Mutating a minibinder against HsaB

The target is an archaeal HsaB, the reductase subunit of a flavin-dependent monooxygenase: MDCLRDFMRRTPQCVTVVATYVDGVPHGMTVSSFTSVSLEPPLVVVALQRDTRTCQAILQSGRFSVNLLGEGQEAVSDIFAYAEHSRRFSQVGYTVKDGVYPVLDGVVAALFCRTVDIYGVGDHKLIVGEVAGCEIYSDELPLIYLQRRYYGVGAPKS

The starting design is a helical minibinder of 68 residues: MMSDEELIERADELFEAAMELVEEADDPDDLDEEAFAQYMQQVRQIAQILEARNGPEAADEFMEYYRN

The predicted pose of the binder on its target:
């Protein structure tokens, strides 16, 4: 148990906000458990704690966006991790694509996913999404989470 | 040197200050993002001290307490 925690602290993680729009209300939370698992078909996976309002909203809507945060969006990351659920989208600008996908202002890129599979894994849901659309908004480097701190991407080593 | 209890009390004060900035802002342009980030950074600095004293599990539990 302690070794796994120590291992994960040394593992750099992407920083995303996974979001959905249900009955006129946006829901979103910061998620580092995101990865691409297939390009053909185009599949991604996210892991969310099952008792969160965002997880329940995605289970209801069957749709979710993945918002890739850039350097300088540390406050956005913390708002979607720590702030009261009802205050998150009043404090961060967004648009809603296709009536179902919240897209946060200033993100590097967004995926627009349809839920195709769900697995219960401990206290989480592992949600598999088929990518129905993808938009790239800037060339900014992504935000990195490592050792409980935020980092930018340094100079390439080669 | 602050005790663990004193550090946790300080962290609660810092976290409450950060959340008050969020609650008092009317829209994204009103949020003092710099102050918010500084409060949250200080909470993380306390987590680092608690990790050094009590191990990584204690620091994980400390940060998880605030997660919403």
């Amino acid at each position: 148990m302690d070794c796994l925690r120590d291992f994960m602290r040394r593992t750099p993680q992407c920083v995303t906000v996974v979001a959905t729009y249900v009955d006129g209300v946006p829901h979103g939370m910061t998620v580092s458990s995101f990865t691409s698992v297939s390009l053909e078909p185009p599949l991604v996976v996210v892991a969310l704690q099952r008792d969160t309002r965002t997880c329940q909203a995605i289970l209801q809507s069957g749709r979710f966006s993945v918002n890739l945060l850039g350097e300088g969006q540390e406050a956005v990351s913390d708002i979607f991790a720590y702030a009261e659920h009802s205050r998150r989208f009043s404090q961060v600008g967004y648009t809603v694509k296709d009536g179902v996908y919240p897209v946060l202002d200033g993100v590097v890129a967004a995926l627009f996913c349809r839920t195709v599979d769900i697995y219960g894994v401990g206290d989480h849901k592992l949600i598999v999404g088929e990518v129905a659309g993808c938009e790239i908004y800037s060339d900014e480097l992504p935000l990195i989470y490592l050792q409980r701190r935020y980092y930018g991407v340094g100079a390439p080593k080669s | 040197m602050m005790s663990d209890e004193e550090l946790i009390e300080r962290a609660d004060e810092l976290f409450e200050a950060a959340m008050e900035l969020v609650e008092e802002a009317d829209d994204p342009d009103d949020l003092d993002e710099e102050a918010f980030a500084q409060y949250m950074q200080q909470v993380r600095q306390i987590a680092q001290i608690l990790e050094a004293r009590n191990g990584p599990e204690a620091a994980d539990e400390f940060m998880e307490y605030y997660r919403n």

All structures and binding outcomes here come from computation, and none has been measured.

In the middle of the site is target Tyr82, surrounded by binder Phe15, Met19, Met40, Met63 and Tyr66, with the binder's last two residues alongside. On one flank, the binder's first helix and the loop after it meet target Arg87, Gln91 and Val92. On the other, its second and third helices face a basic patch made of target Arg5, Arg9 and Arg148. Each variant is compared with its parent, the best design so far, which at first is the starting design.

Looking at Phe15→Tyr + Asp27→Leu + Arg67→His, the predicted binding verdict is strongly unfavorable. In the parent, Phe15 and Arg67 both lie against target Tyr82, Arg67 also hydrogen bonds to the backbone of target Thr30, and Asp27 only grazes the site. Histidine may be too short to reach that backbone, but the variant cannot be placed reliably, and the blame cannot be divided.

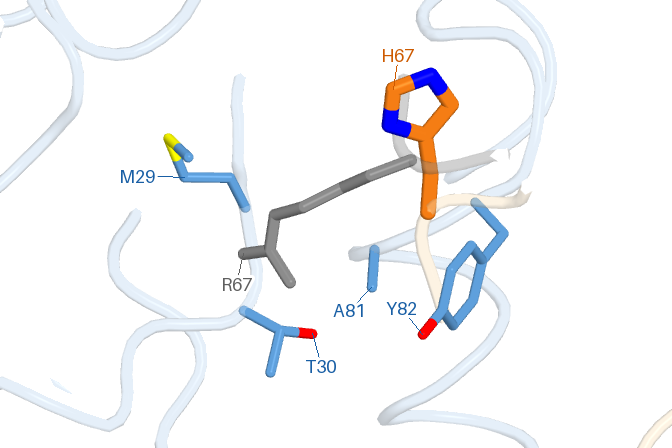
Arg67→His, overlaid on the parent's pose near target Thr30, Ala81 and Tyr82, with the old side chain gray, the new one orange and target residues blue. Each close-up shows one of several predicted models, with close polar atoms joined by dashes; the discussion ignores those that don't recur across predictions.

The short version for Arg44→Tyr + Arg67→Trp + Asn68→Val: much worse predicted binding. Binder Arg44, on the second helix, forms a salt bridge with target Asp78, and the terminal Asn68 hydrogen bonds to target Glu84 and nearby backbone. No convincing complex emerges for the variant. Losing that charge and those polar side chains could each contribute.

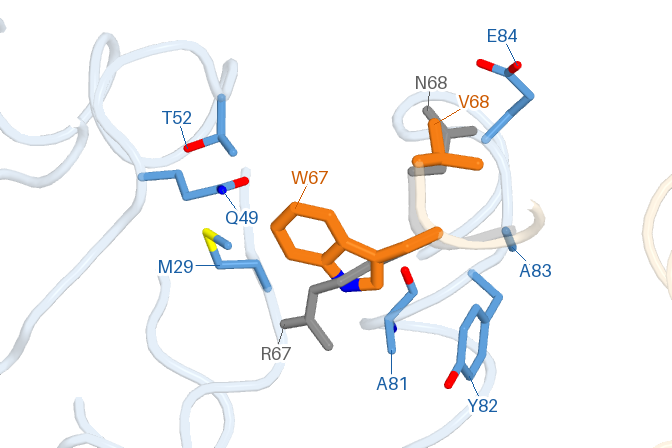
Arg67→Trp and Asn68→Val near target Met29, Ala81, Tyr82, Ala83 and Glu84.

Our calculations indicate that Phe15→Leu + Arg44→Gln + Asp60→Glu strongly disfavors complex formation. These mutations remove a ring beside target Tyr82, neutralize the partner of target Asp78, and lengthen the acid that bridges target Arg5 and Arg148. Each looks modest on paper, and without a dependable pose we cannot tell which matters.

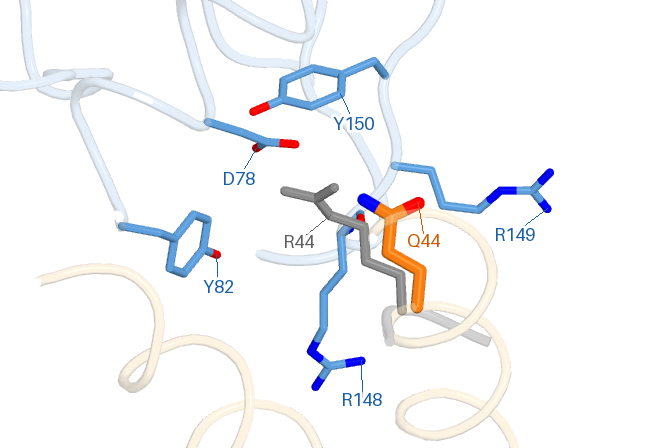
Arg44→Gln, overlaid on the parent's pose near target Asp78, Tyr82, Arg148 and Tyr150.

With Glu51→Lys + Asp60→Trp, the binder is expected to grip the target far less well. Both parent acids engage the basic patch, Glu51 pairing with target Arg9 and Arg148, and Asp60 with target Arg5 and Arg148. The new contacts are uncertain, but a positive charge and a bulky ring are plausibly poor replacements among those arginines.

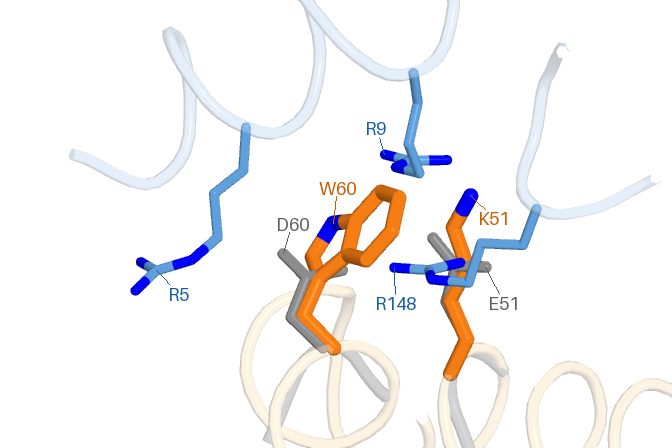
Glu51→Lys and Asp60→Trp, overlaid on the parent's pose beside target Arg5, Arg9 and Arg148.

From what the model says, Pro28→Leu likely diminishes binding severely. Pro28 sits in the loop after the binder's first helix and rests on target Gln91 and Val92. This mutation alone leaves the complex poorly defined. Leucine is also nonpolar, so I suspect that proline's compact shape or its restraint on the backbone is what counts.

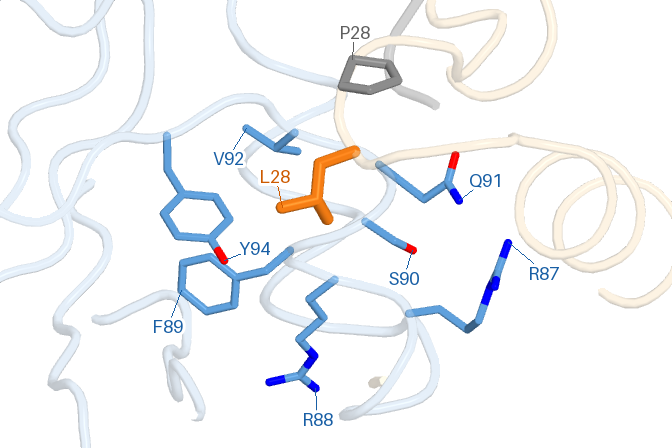
Pro28→Leu, overlaid on the parent's pose near target Ser90, Gln91 and Val92.

For Pro56→Val, the computed binding verdict is favorable. Early in the third helix, the proline contributes just a backbone hydrogen bond to target Arg148. Valine keeps it and also nestles against target Arg5, Asp6 and Arg9. The added packing apparently outweighs the loss of a salt bridge between binder Glu57 and target Arg5. This variant becomes the parent.

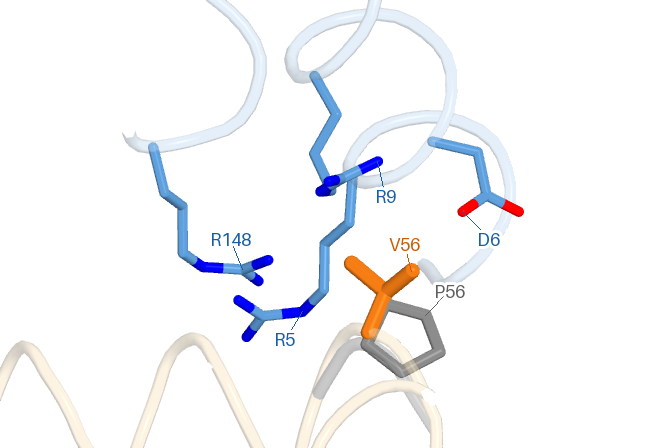
Pro56→Val beside target Arg5, Asp6, Arg9 and Arg148.

The short version for Pro28→Gln + Met40→His + Glu51→Tyr: binding is predicted to be far worse. The variant gives up the loop proline, a methionine lying across target Asp78 and Tyr82, and the salt bridges to target Arg9 and Arg148. With the middle and both flanks altered, it finds no clear seat on the target.

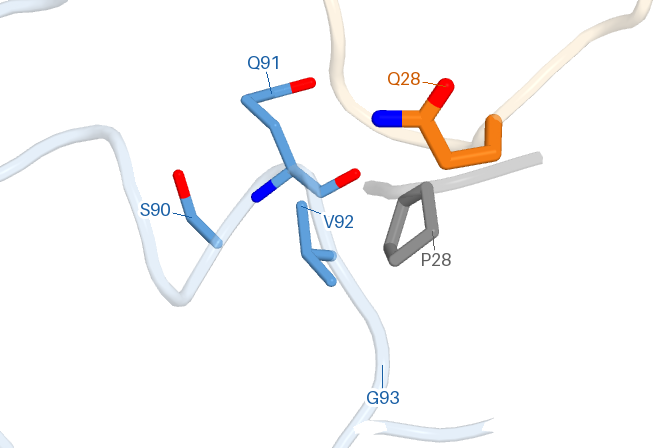
Pro28→Gln, overlaid on the parent's pose near target Gln91, Val92 and Gly93.

Our calculations indicate that Ala25→Ser + Gln48→Asn + Glu57→Lys favors complex formation. In the binder loop, Ala25 offers only a backbone hydrogen bond to target Gln91, whereas serine adds one through its hydroxyl and a backbone bond to target Arg87. On the second helix, Gln48 merely brushes target Arg149, but the shorter asparagine hydrogen bonds to target Arg9 and Arg148. Lys57 still leans on target Arg5 and removes a negative charge close to target Asp2. Any of these could help, and all three are carried forward.

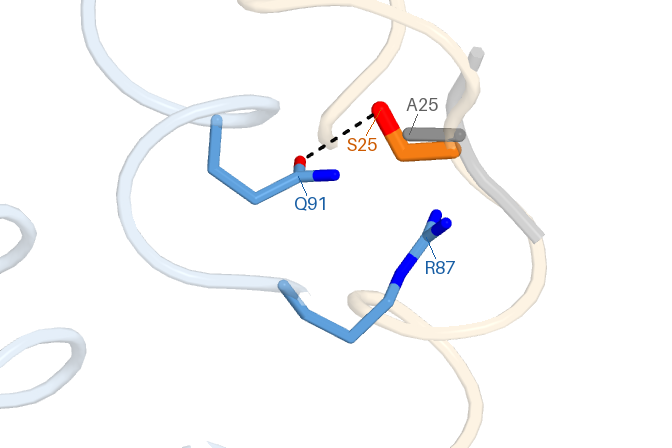
Ala25→Ser beside target Arg87 and Gln91.

With Asp60→Leu, the modelled grip on the target is much weaker. Leucine still touches target Arg5, but the salt bridges to target Arg5 and Arg148 are gone. Binder Asn48 also loses its bond to target Arg9, and binder Lys57 its contact with target Arg5, while binder Ala47 gains one with target Arg148. Since the two side chains are broadly similar in shape, the carboxylate is probably what this position needs.

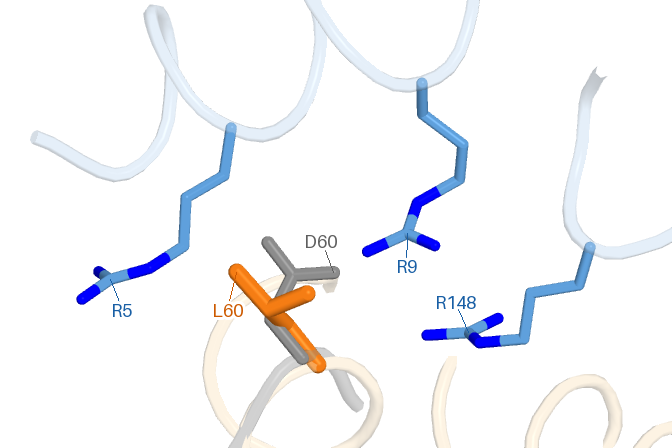
Asp60→Leu among target Arg5, Arg9 and Arg148.

From what the model says, Glu51→Asn likely causes a large drop in binding. Asparagine is shorter and neutral, so it cannot reproduce the salt bridges to target Arg9 and Arg148, and no trustworthy pose results. The parent's glutamate does sit near the like charge of target Asp6, but that seems a small price for pairing with the arginines.

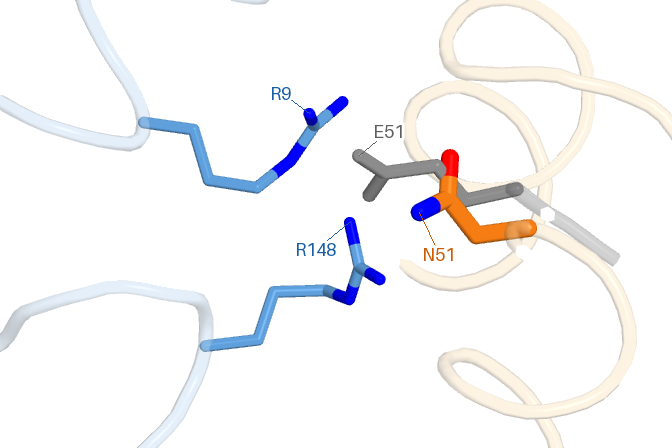
Glu51→Asn near target Arg9 and Arg148.

Looking at Arg44→Lys + Gln45→Glu, the predicted verdict is favorable. Lysine preserves the salt bridge to target Asp78 and the contact with target Arg148, while trading target Tyr150 for Tyr82. Gln45 has no steady partner, but glutamate there pairs with target Arg149, and binder Ala47 settles against target Arg148. The new salt bridge is an attractive explanation, although neither mutation is tested alone. Both pass into the parent.

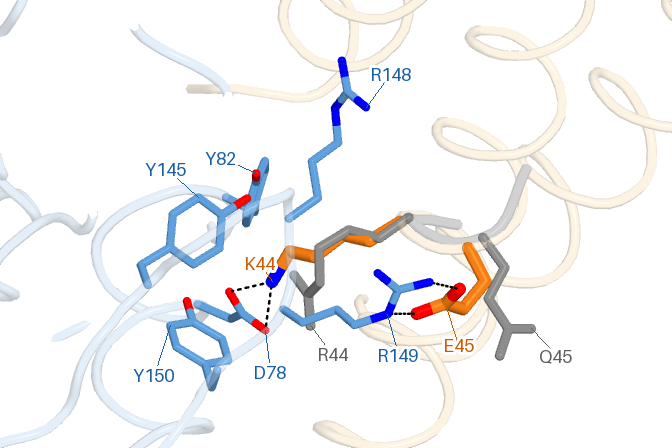
Arg44→Lys and Gln45→Glu with target Asp78, Tyr82, Arg148, Arg149 and Tyr150.

The short version for Asp27→Gly + Ala59→Gly: much poorer computed binding. Binder Asp27 only skims target Ser90 and Gln91, and binder Ala59 hardly reaches target Arg148, so the contacts do not explain why the pose becomes uncertain. Glycine may loosen the loop or destabilize the third helix.

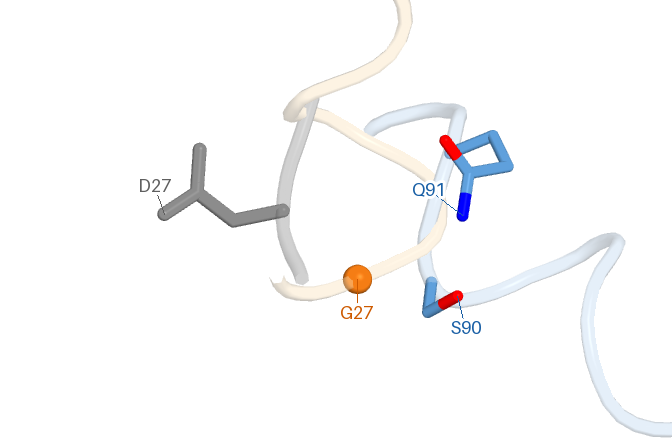
Asp27→Gly, overlaid on the parent's pose near target Ser90 and Gln91.

Our calculations indicate that Pro28→Leu + Asn54→His weighs heavily against complex formation. Binder Asn54 has no consistent contact with the target, while Pro28 still sits on target Gln91 and Val92. The binder again cannot be positioned with confidence, and the earlier result for Pro28→Leu suggests that this mutation is enough to account for it.

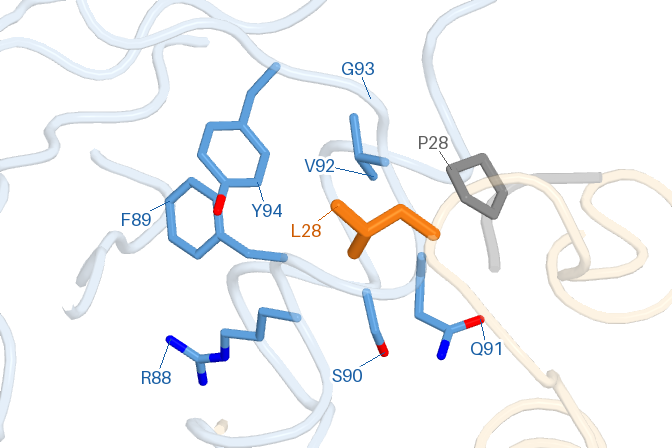
Pro28→Leu, overlaid on the parent's pose beside target Gln91, Val92 and Tyr94.

With Ala37→Asn, the binder is predicted to grip about the same. The alanine, on the second helix, has no regular partner, whereas asparagine touches target Ala75 and hydrogen bonds to its backbone. Meanwhile, binder Arg67 lets go of target Thr30 and Ala81. The gain and loss may cancel, and the mutation is not kept.

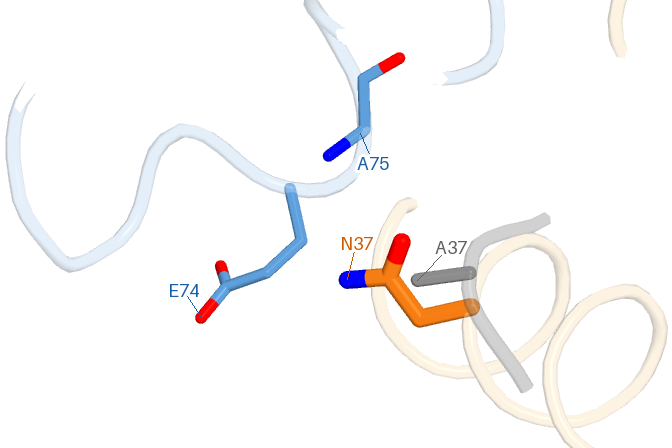
Ala37→Asn near target Glu74 and Ala75.

From what the model says, Pro28→Val + Glu45→Asp + Asn68→Asp likely diminishes binding. Valine retains the contacts with target Gln91 and Val92, and Asp45 still pairs with target Arg149. However, binder Val22 and Ser25 lose their backbone bonds to target Gln91. Asp68 gains a bond to the backbone of target His85, but gives up target Tyr82 and Arg88 and replaces a hydrogen bond to target Glu84 with a close like charge. Repulsion at the tail and a shifted loop are both plausible causes.

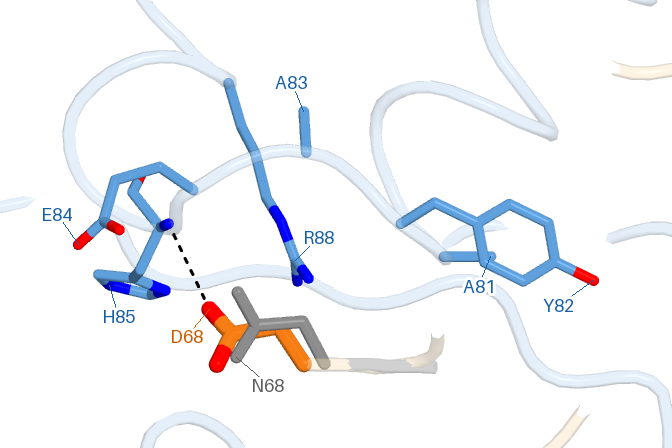
Asn68→Asp near target Ala81, Tyr82, Glu84, His85 and Arg88.

For Tyr65→His, the computed binding verdict is neutral. Neither side chain at this third-helix position makes lasting contact with the target, which presumably explains the indifference. The parent keeps its tyrosine.

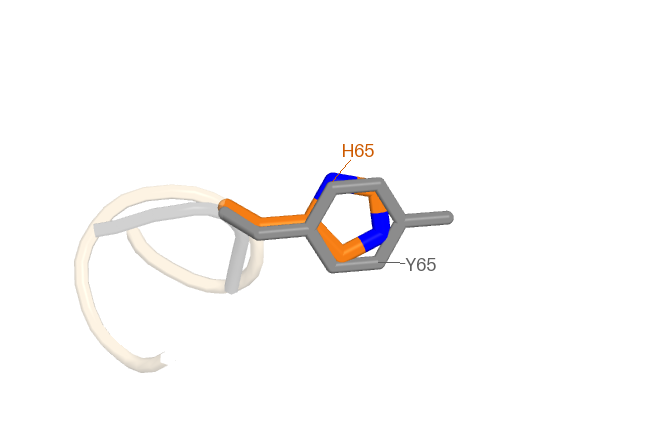
Tyr65→His, with no target residue close enough to be drawn.

The short version for Lys44→Gln + Asn48→Leu: weaker predicted binding. Glutamine hydrogen bonds to target Tyr82 but forfeits the salt bridge to target Asp78. Leucine stays against target Arg148, yet cannot make asparagine's hydrogen bonds to target Arg9, Arg148 and the Gln147 backbone. Binder Ala47 also loses its contact with target Arg148. This stretch seems to need polar pairing as well as packing, though the two mutations cannot be separated.

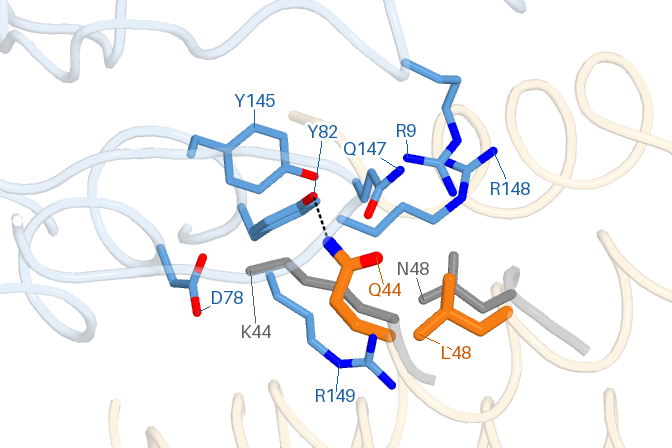
Lys44→Gln and Asn48→Leu with target Arg9, Asp78, Tyr82, Gln147 and Arg148.

Our calculations indicate that Ser25→His + Val56→Trp + Ala59→Glu strongly disfavors complex formation. All three parent residues are small, with Ser25 bonded to target Gln91, Val56 against target Arg5, and Ala59 at the edge of target Arg148. Larger side chains may crowd the interface, but there is no reliable structure in which to check.

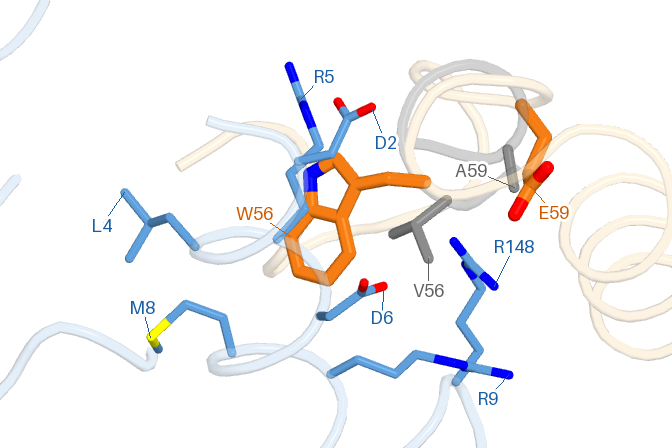
Val56→Trp and Ala59→Glu, overlaid on the parent's pose near target Arg5, Asp6, Arg9 and Arg148.

The best design overall carries Ala25→Ser + Arg44→Lys + Gln45→Glu + Gln48→Asn + Pro56→Val + Glu57→Lys. It is predicted to bind far better than the starting design, and its interface is modelled with confidence.

Its sequence is: MMSDEELIERADELFEAAMELVEESDDPDDLDEEAFAQYMQQVKEIANILEARNGVKAADEFMEYYRN

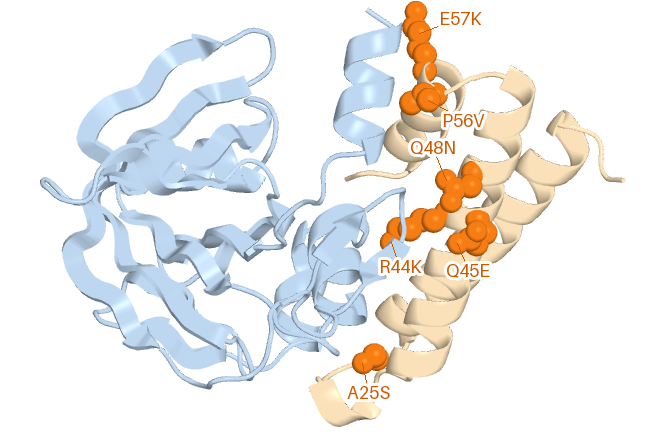
The final complex, with the target pale blue, the binder pale orange and the side chains that differ from the start as orange spheres.

The predictions favor a binder that answers the target's arginines with acids. The firmest evidence is for binder Glu51 and Asp60, facing target Arg5, Arg9 and Arg148, where a neutral replacement at either position is very costly. Combined mutations also support Glu45 opposite target Arg149, a positive residue at binder position 44 opposite target Asp78, a short amide at 48, and lysine in place of an acid at 57. A compact nonpolar valine suits binder position 56.

On the other flank, the predictions favor proline at binder position 28 and, less certainly, a small hydrogen-bonding serine at 25, both against target Gln91. In the middle, every improved design retains the aromatic and methionine side chains around target Tyr82, along with binder Arg67 and Asn68, although none is tested singly. Avoid neutralizing binder positions 51 and 60 or putting leucine at 28. On the weaker evidence of combined mutations, also avoid glycine at 27 and 59, bulky residues at 25 and 56, and an acid beside target Glu84.